Scientist: Which surface of the target, a bacterial N-acetyltransferase, does this antibody Fv cover?

The target sequence is: MDIKEGHHRFYIERDGKDIAEITYRPLEDDRLVVDHTYVSEELRGQGIAEQLVKRIIDFARAEKKKIIPQCPYVKIKMERNKDYHDVLAD

The starting design is: VH: EVQLVQSGAEVKKPGSSVKVSCKASGGSFRTDGFSWVRQAPGQGLEWMGGIIPLFGTANYAQKFQGRVTITADESTSTAYMELSSLRSEDTAVYYCARELHFNSPGFASWGQGTLVTVSS VL: NFMLTQPHSVSESPGKTVTISCTRSSGDSFGNYLYWYQQRPGSAPTTVIYRGDERSSGVPDRFSGSIDSSSNSASLTISGLKTEDEADYYCQSFDYSLRIRVFGGGTKLTVL

A model of the two together, with the target as the first chain:
């Protein structure tokens, strides 16, 4: 699946429709609020949400940002994976 | 399959409080969203507030701020809504509604409703 | 915050097609965050449409949804109307800045 970059989001498109996305809001400082994750019902169980999390982690690293996870899925994945703690906001 | 079962109907006096429970089964209780939506007789649906148990804090509609408290108990997979300072206008059916974390903010399932009657 | 406006009622004959509108009063567009619920008399609501056009599991394909970003409106279309489609229909969206859910006023569908 090819993850595309949009305005304050990363998403997967199929046949002109967004079938998965992760969204964020940049704050005035070095923080990003990651607030929403969507995966279409037909794609669930295929690790798509995990790929979107990895993508926004890589983005935060490249931009020297920290993530505030306001999405439950992202919060759990970042807390459980020590490799992501470098970009987890306090 | 997710299911929501609410506590039974209640009759209350003006000025008192009511606490309605919503027991969830299936799904991922801690990461899903639980909202409370009321419907006065002959009226439409009105969102009161909601909680994601993982985060522990609720968000409320402005109209209910200060009178409603929404909580969740992970050990029993139960969400609660308490409405204080009841008035006759609070007579309504109160629904809990569940958002799956990957389809938020849309509701995937609804409880059966709890009739709360406020009468003098 | 914003309001969602629906017609109070619509009616149509069995076998025909009806469209129920939902219009946002101000501000940003819905994006994809527009949902439809059906409530039959005496029953709890059930979810019909997610994200503007995605049917909930078990919902017949004669139910369809759409979003028109240019007019900041959405539509629920029911073709091949059946008497069991007689219900109240609600649209719902989300105010990201306030993080609240907003319902439309509801539309009573009568199948004559």
């Amino acid at each position: 699946m090819d993850i595309k970059e949009g305005h304050h989001r990363f998403y997967i498109e199929r046949d002109g429709k967004d079938i998965a996305e992760i969204t964020y809001r940049p704050l005035e400082d070095d923080r990003l609020v990651v607030d929403h994750t969507y995966v279409s019902e037909e794609l669930r169980g295929q690790g798509i949400a995990e790929q979107l999390v990895k993508r926004i982690i890589d983005f935060a690293r490249a931009e020297k940002k920290k993530i505030i996870p306001q999405c439950p899925y992202v919060k759990i994945k970042m807390e459980r994976n020590k490799d992501y703690h470098d970009v987890l906001a306090d | 399959e997710v299911q929501l079962v609410q506590s039974g109907a209640e009759v209350k006096k003006p000025g008192s409080s009511v606490k309605v429970s919503c027991k969830a089964s299936g799904g991922s209780f801690r990461t899903d969203g639980f909202s409370w939506v009321r419907q006065a007789p002959g009226q439409g649906l009105e969102w009161m507030g909601g909680i994601i148990p993982l985060f522990g804090t609720a968000n409320y509609a402005q109209k209910f701020q200060g009178r409603v408290t929404i909580t969740a108990d992970e050990s029993t997979s139960t969400a609660y809504m308490e409405l204080s300072s009841l008035r006759s206008e609070d007579t309504a059916v109160y629904y809990c509604a569940r958002e799956l974390h990957f389809n938020s903010p849309g509701f995937a399932s609804w409880g059966q409703g709890t009739l709360v009657t406020v009468s003098s | 915050n914003f309001m969602l406006t629906q017609p109070h009622s619509v009616s149509e004959s069995p076998g025909k097609t009806v469209t129920i509108s939902c219009t946002r009063s101000s501000g940003d567009s819905f994006g994809n965050y527009l949902y439809w619920y059906q409530q039959r008399p005496g029953s709890a609501p059930t979810t019909v449409i997610y994200r503007g056009d995605e049917r909930s599991s078990g919902v017949p394909d004669r139910f369809s949804g759409s979003i028109d970003s240019s007019s900041n409106s959405a539509s629920l279309t029911i073709s091949g109307l059946k008497t069991e489609d007689e219900a109240d229909y609600y649209c719902q969206s989300f105010d990201y800045s306030l993080r609240i859910r907003v319902f439309g006023g509801g539309t009573k569908l009568t199948v004559l």

Colleague: It covers a strand face of charged, polar and aromatic residues, plus neighbouring loops and helices. Every structure and outcome here is computed, and none has been measured. HC and LC mark the binder's heavy and light chains, each numbered sequentially.

Scientist: How does swapping HC threonine 31 to methionine, in CDR-H1, alter recognition of the target?

Colleague: The starting design has no reliable pose, so the threonine's contacts are unknown. Predicted recognition improves, and this becomes the running best. HC Met31 rests on target Pro72 and Ile76, a nonpolar helical patch that probably suits the longer, greasier side chain.

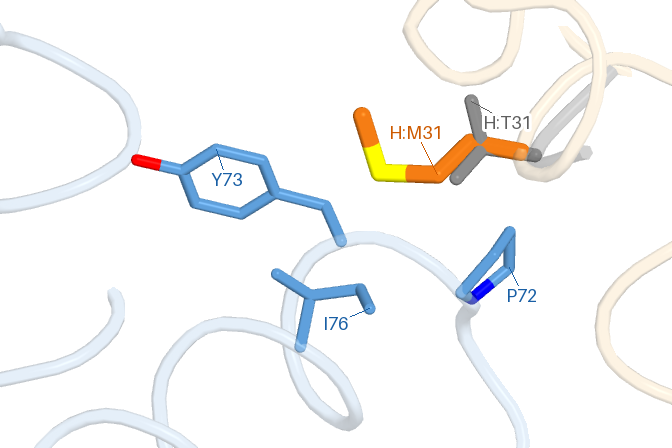
HC threonine 31 to methionine beside target Pro72, Tyr73 and Ile76, with the old side chain gray, the new orange and the target blue. Dashes in these pictures mark polar contacts in a single prediction; the text goes by what most predictions agree on, which may be fewer bonds.

Scientist: Does a variant with LC phenylalanine 94 to tyrosine and LC tyrosine 96 to serine outperform the running best?

Colleague: In CDR-L3, Phe94 has no steady partner, while Tyr96 lies against target Asp35. Yes, it is predicted to outperform, and both swaps carry forward. LC Tyr94 meets target His36, and LC Ser96 grazes target Arg25 and Asp35. The added ring contact may help, but neither swap is isolated.

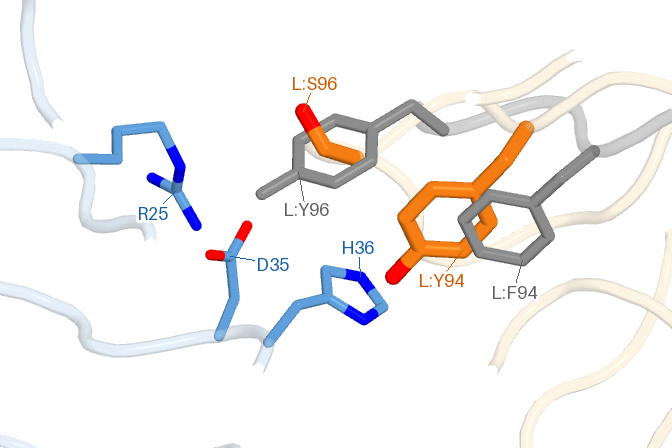
LC phenylalanine 94 to tyrosine and tyrosine 96 to serine, with target Arg25, Asp35 and His36.

Scientist: Say what LC arginine 99 to histidine does to the interaction.

Colleague: This CDR-L3 arginine leans on target Gln70. The swap loosens the modelled interaction, so arginine stays. Histidine hydrogen-bonds to that glutamine instead, which does not explain the decline.

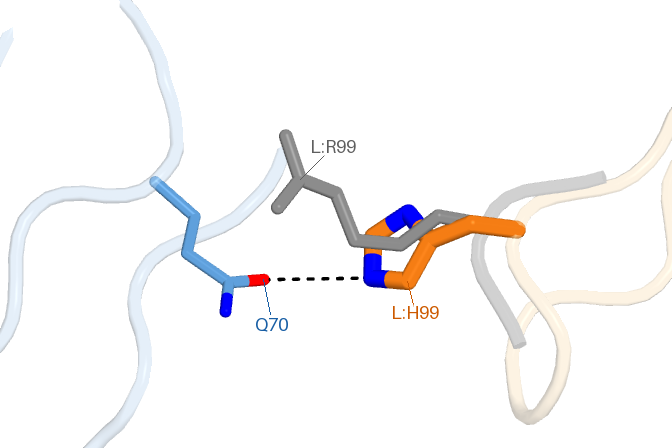
LC arginine 99 to histidine, with target Gln70.

Scientist: How would binding shift with LC arginine 51 to tyrosine?

Colleague: This CDR-L2 arginine forms a salt bridge with target Glu21 and touches target Tyr38. Predicted binding weakens greatly, and the swap is dropped. Tyrosine contacts target Asp18, Glu21 and Tyr38, hydrogen-bonding to the glutamate. Meanwhile HC Phe102 loses target Thr37 and Ala49, so the cost may arise in CDR-H3.

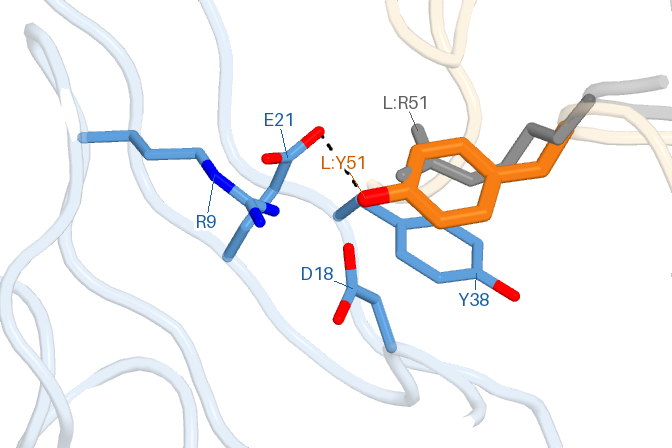
LC arginine 51 to tyrosine, with target Arg9, Asp18, Glu21 and Tyr38.

Scientist: Tell me if HC serine 104 to glycine with LC tyrosine 33 to phenylalanine helps or compromises binding.

Colleague: Both meet target His36, the CDR-H3 serine by a hydrogen bond and the CDR-L1 tyrosine by packing. The pair strengthens predicted binding and is kept. Phenylalanine still sits against the histidine, while glycine only brushes it. HC Asn103 trades contact with target Tyr38 for a hydrogen bond to target Arg44. Glycine may let the loop settle differently, though either swap could be responsible.

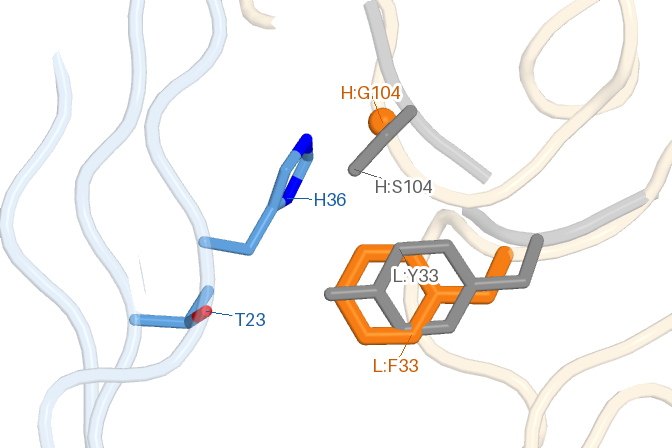
HC serine 104 to glycine and LC tyrosine 33 to phenylalanine, with target Thr23 and His36.

Scientist: Rate HC glycine 104 to leucine together with LC serine 97 to lysine.

Colleague: The glycine skims target His36, and the CDR-L3 serine skims target Arg25. Harmful, the predictions say, so neither stays. Leucine reaches target Pro72 and makes a backbone hydrogen bond with target His36, while lysine lies against target Arg25. However, HC Phe102, Asn103 and Pro105 lose their links to target Thr37, Arg44 and His36, respectively. Bulk may displace CDR-H3, or lysine may be repelled by the arginine.

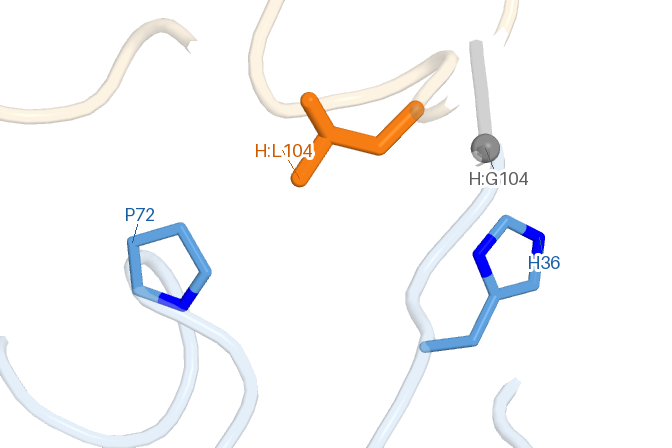
HC glycine 104 to leucine, with target His36 and Pro72.

Scientist: How does LC arginine 51 to tyrosine alter recognition in the present running best?

Colleague: The arginine again pairs with target Glu21 and touches target Tyr38. Predicted recognition improves, and tyrosine carries forward. It makes the same contacts with target Asp18, Glu21 and Tyr38 as before, but now HC Phe102 loses nothing. The backgrounds differ only by HC Gly104 and LC Phe33, so one or both probably let the interface accommodate the ring.

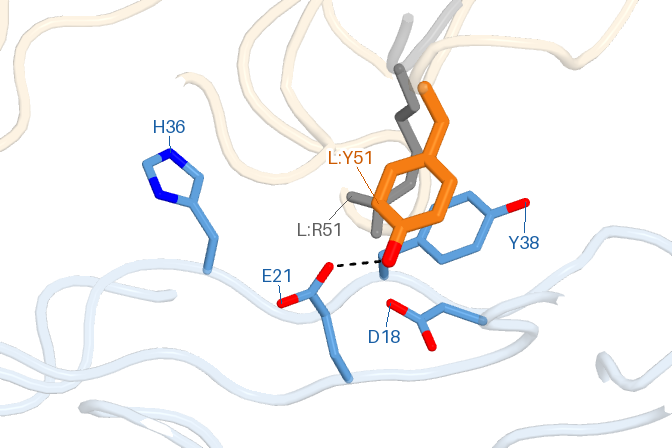
LC arginine 51 to tyrosine, with target Asp18, Glu21, His36 and Tyr38.

Scientist: Does HC methionine 31 to leucine with LC tyrosine 51 to arginine outperform the running best?

Colleague: Methionine covers target Pro72, Tyr73 and Ile76, and tyrosine covers target Asp18, Glu21 and Tyr38. No, it is predicted to underperform badly and is set aside. Leucine misses target Tyr73, and arginine regains its salt bridge but misses target Asp18. LC Glu54 exchanges its salt bridge with target Lys17 for a hydrogen bond to target Tyr38. Thinner packing at both sites may contribute.

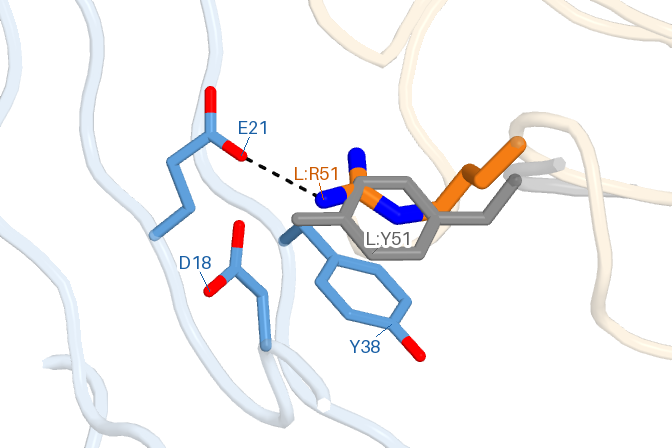
LC tyrosine 51 to arginine, with target Asp18, Glu21 and Tyr38.

Scientist: Say what HC proline 105 to glutamate and LC glutamate 54 to aspartate do to the interaction.

Colleague: The CDR-H3 proline sits on target His36, and the CDR-L2 glutamate pairs with target Lys17. This step sharply loosens the modelled interaction and is discarded. No dependable pose remains to explain why. Losing proline's rigidity or shortening the acid's reach could each matter.

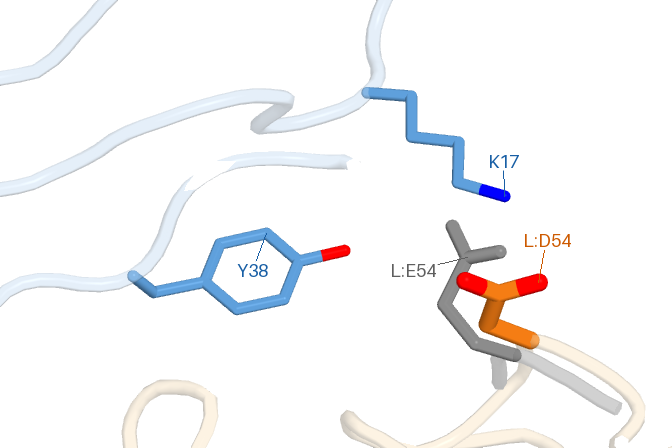
LC glutamate 54 to aspartate, laid onto the earlier design's pose, with target Lys17 and Tyr38.

Scientist: How would binding shift with HC asparagine 103 to glutamine and LC tyrosine 51 to arginine?

Colleague: Asparagine hydrogen-bonds to target Arg44, and tyrosine spans target Asp18, Glu21 and Tyr38. Binding is expected to weaken, so the running best stands. Glutamine only grazes target Thr37, Tyr38 and Arg44, and arginine resumes its earlier contacts. HC Phe102 loses packing against target Val39 and its backbone bond with target Arg44, while LC Phe33 leaves target Thr23. Restoring arginine undoes an earlier gain, so glutamine's share is unclear.

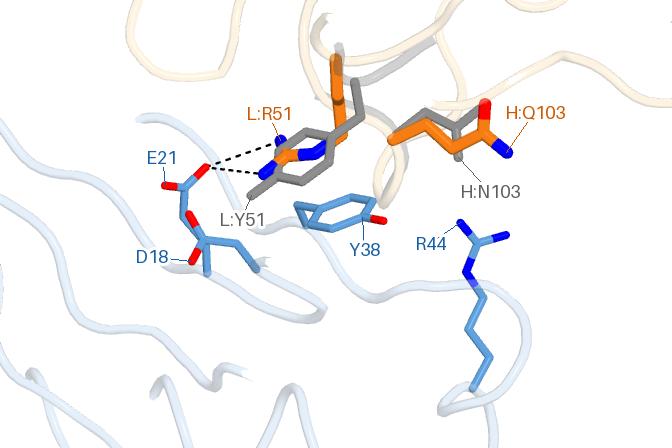
HC asparagine 103 to glutamine and LC tyrosine 51 to arginine, with target Asp18, Glu21, Tyr38 and Arg44.

Scientist: Tell me if LC tyrosine 94 to asparagine with LC arginine 99 to aspartate helps or compromises binding.

Colleague: Tyrosine touches target His36, and arginine now both packs against and hydrogen-bonds to target Gln70. Predicted binding is severely compromised, and both swaps are dropped. The variant cannot be placed reliably, so the lost ring and the reversed charge are only possible causes.

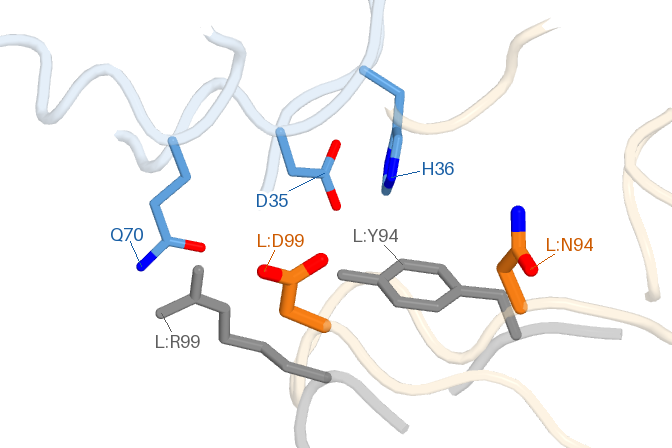
LC tyrosine 94 to asparagine and arginine 99 to aspartate, laid onto the earlier design's pose, with target Asp35, His36 and Gln70.

Scientist: Rate HC glycine 104 to glutamine.

Colleague: The glycine lightly touches target His36 and Thr37. Very harmful to predicted binding, so glycine stays. Like leucine, glutamine reaches target Pro72 and makes a backbone hydrogen bond with target His36. HC Asn103 regains target Tyr38, but both it and HC Phe102 lose hydrogen bonds to target Arg44, and the phenylalanine stops packing against target Val39. A large side chain here seems to gain contacts at its neighbours' expense.

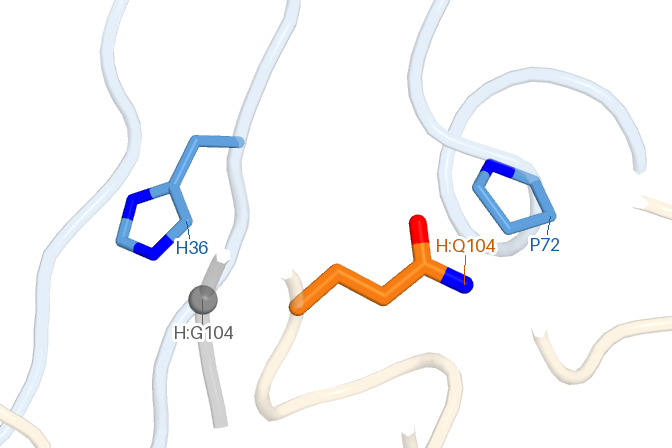
HC glycine 104 to glutamine, with target His36 and Pro72.

Scientist: How does HC phenylalanine 102 to valine alter recognition?

Colleague: The phenylalanine nestles among target Thr37, Val39, Arg44, Ala49 and Tyr73, with backbone hydrogen bonds to that valine and arginine. Predicted recognition worsens, and the swap is dropped. HC Val102 keeps only the backbone bond to target Val39 and packing against target Arg44. It is probably too small to fill the pocket.

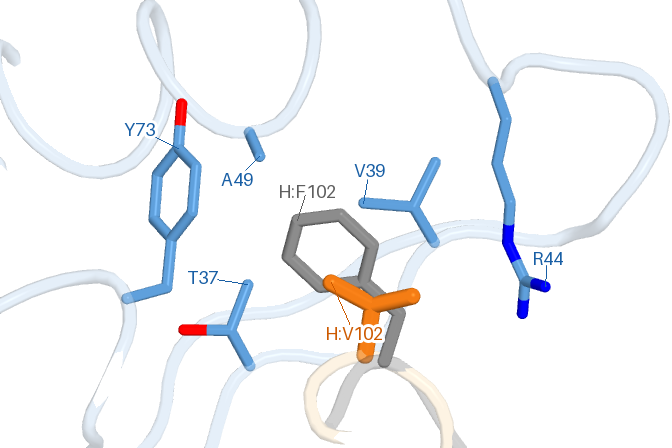
HC phenylalanine 102 to valine, with target Thr37, Val39, Arg44, Ala49 and Tyr73.

Scientist: Does HC isoleucine 52 to valine with LC arginine 99 to glutamine outperform the running best?

Colleague: The CDR-H2 isoleucine rests on target Pro72, and the arginine holds target Gln70. No, they are predicted to perform about alike, and the running best stays. Valine still reaches the proline, and glutamine keeps the hydrogen bond without the packing. Both positions appear to tolerate some change, unless the effects cancel.

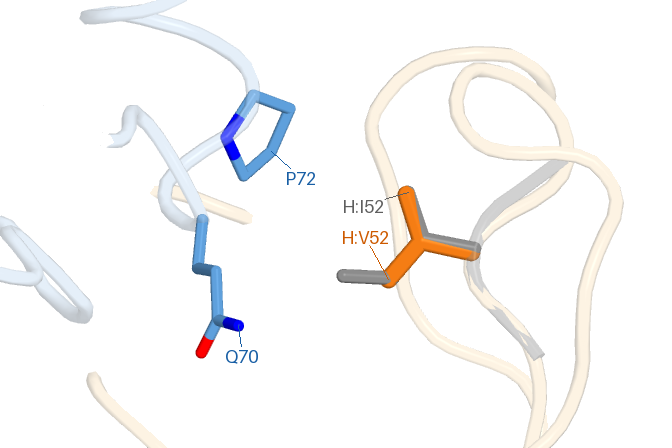
HC isoleucine 52 to valine, with target Gln70 and Pro72.

Scientist: Say what HC phenylalanine 102 to glycine does to the interaction.

Colleague: The ring occupies that pocket of target Thr37, Val39, Arg44, Ala49 and Tyr73. The swap loosens the modelled interaction and is not kept. Only the backbone bond to target Val39 survives, suggesting again that backbone pairing cannot replace the ring's packing.

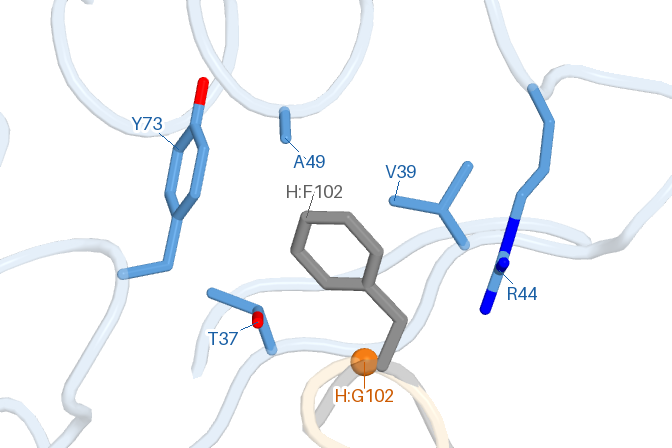
HC phenylalanine 102 to glycine, with target Thr37, Val39, Arg44, Ala49 and Tyr73.

Scientist: Which design ranks highest overall?

Colleague: The one carrying HC Met31 and Gly104 with LC Phe33, Tyr51, Tyr94 and Ser96. It is predicted to bind far better than the start, with a confidently modelled interface.

Its sequence is: VH: EVQLVQSGAEVKKPGSSVKVSCKASGGSFRMDGFSWVRQAPGQGLEWMGGIIPLFGTANYAQKFQGRVTITADESTSTAYMELSSLRSEDTAVYYCARELHFNGPGFASWGQGTLVTVSS VL: NFMLTQPHSVSESPGKTVTISCTRSSGDSFGNFLYWYQQRPGSAPTTVIYYGDERSSGVPDRFSGSIDSSSNSASLTISGLKTEDEADYYCQSYDSSLRIRVFGGGTKLTVL

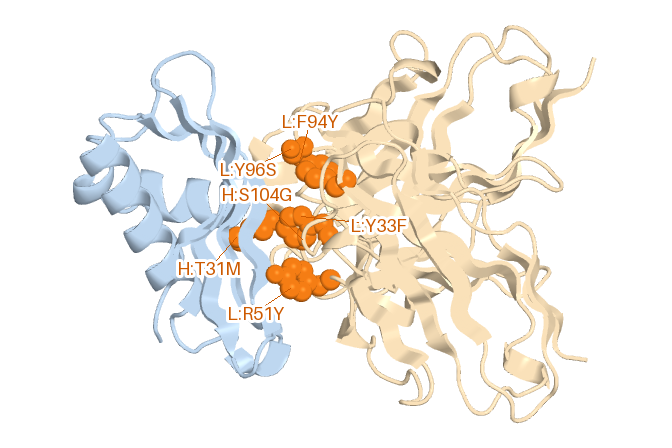
The final complex, with the target pale blue, the binder pale orange and side chains that differ from the start as orange spheres.

Scientist: What does this target want from a binder?

Colleague: The predictions favor nonpolar cover around target Pro72, supplied by HC Met31, Ile52, Leu54 and Phe55, though the last two are never varied. In CDR-H3 they favor a pocket-filling ring at HC 102, asparagine at HC 103 bonding to target Arg44, and glycine at HC 104. HC Pro105, LC Phe33 and LC Tyr94 surround target His36 with rings. The polar contacts suit LC Glu54 opposite target Lys17, arginine or perhaps glutamine at LC 99 opposite target Gln70, and LC Tyr51 opposite target Glu21, although that tyrosine helps only in the background with HC Gly104 and LC Phe33.

They disfavor shrinking HC 102, adding bulk at HC 104 and placing histidine at LC 99. Acids at HC 105 and LC 99 are suspect too, though each appears only alongside another swap.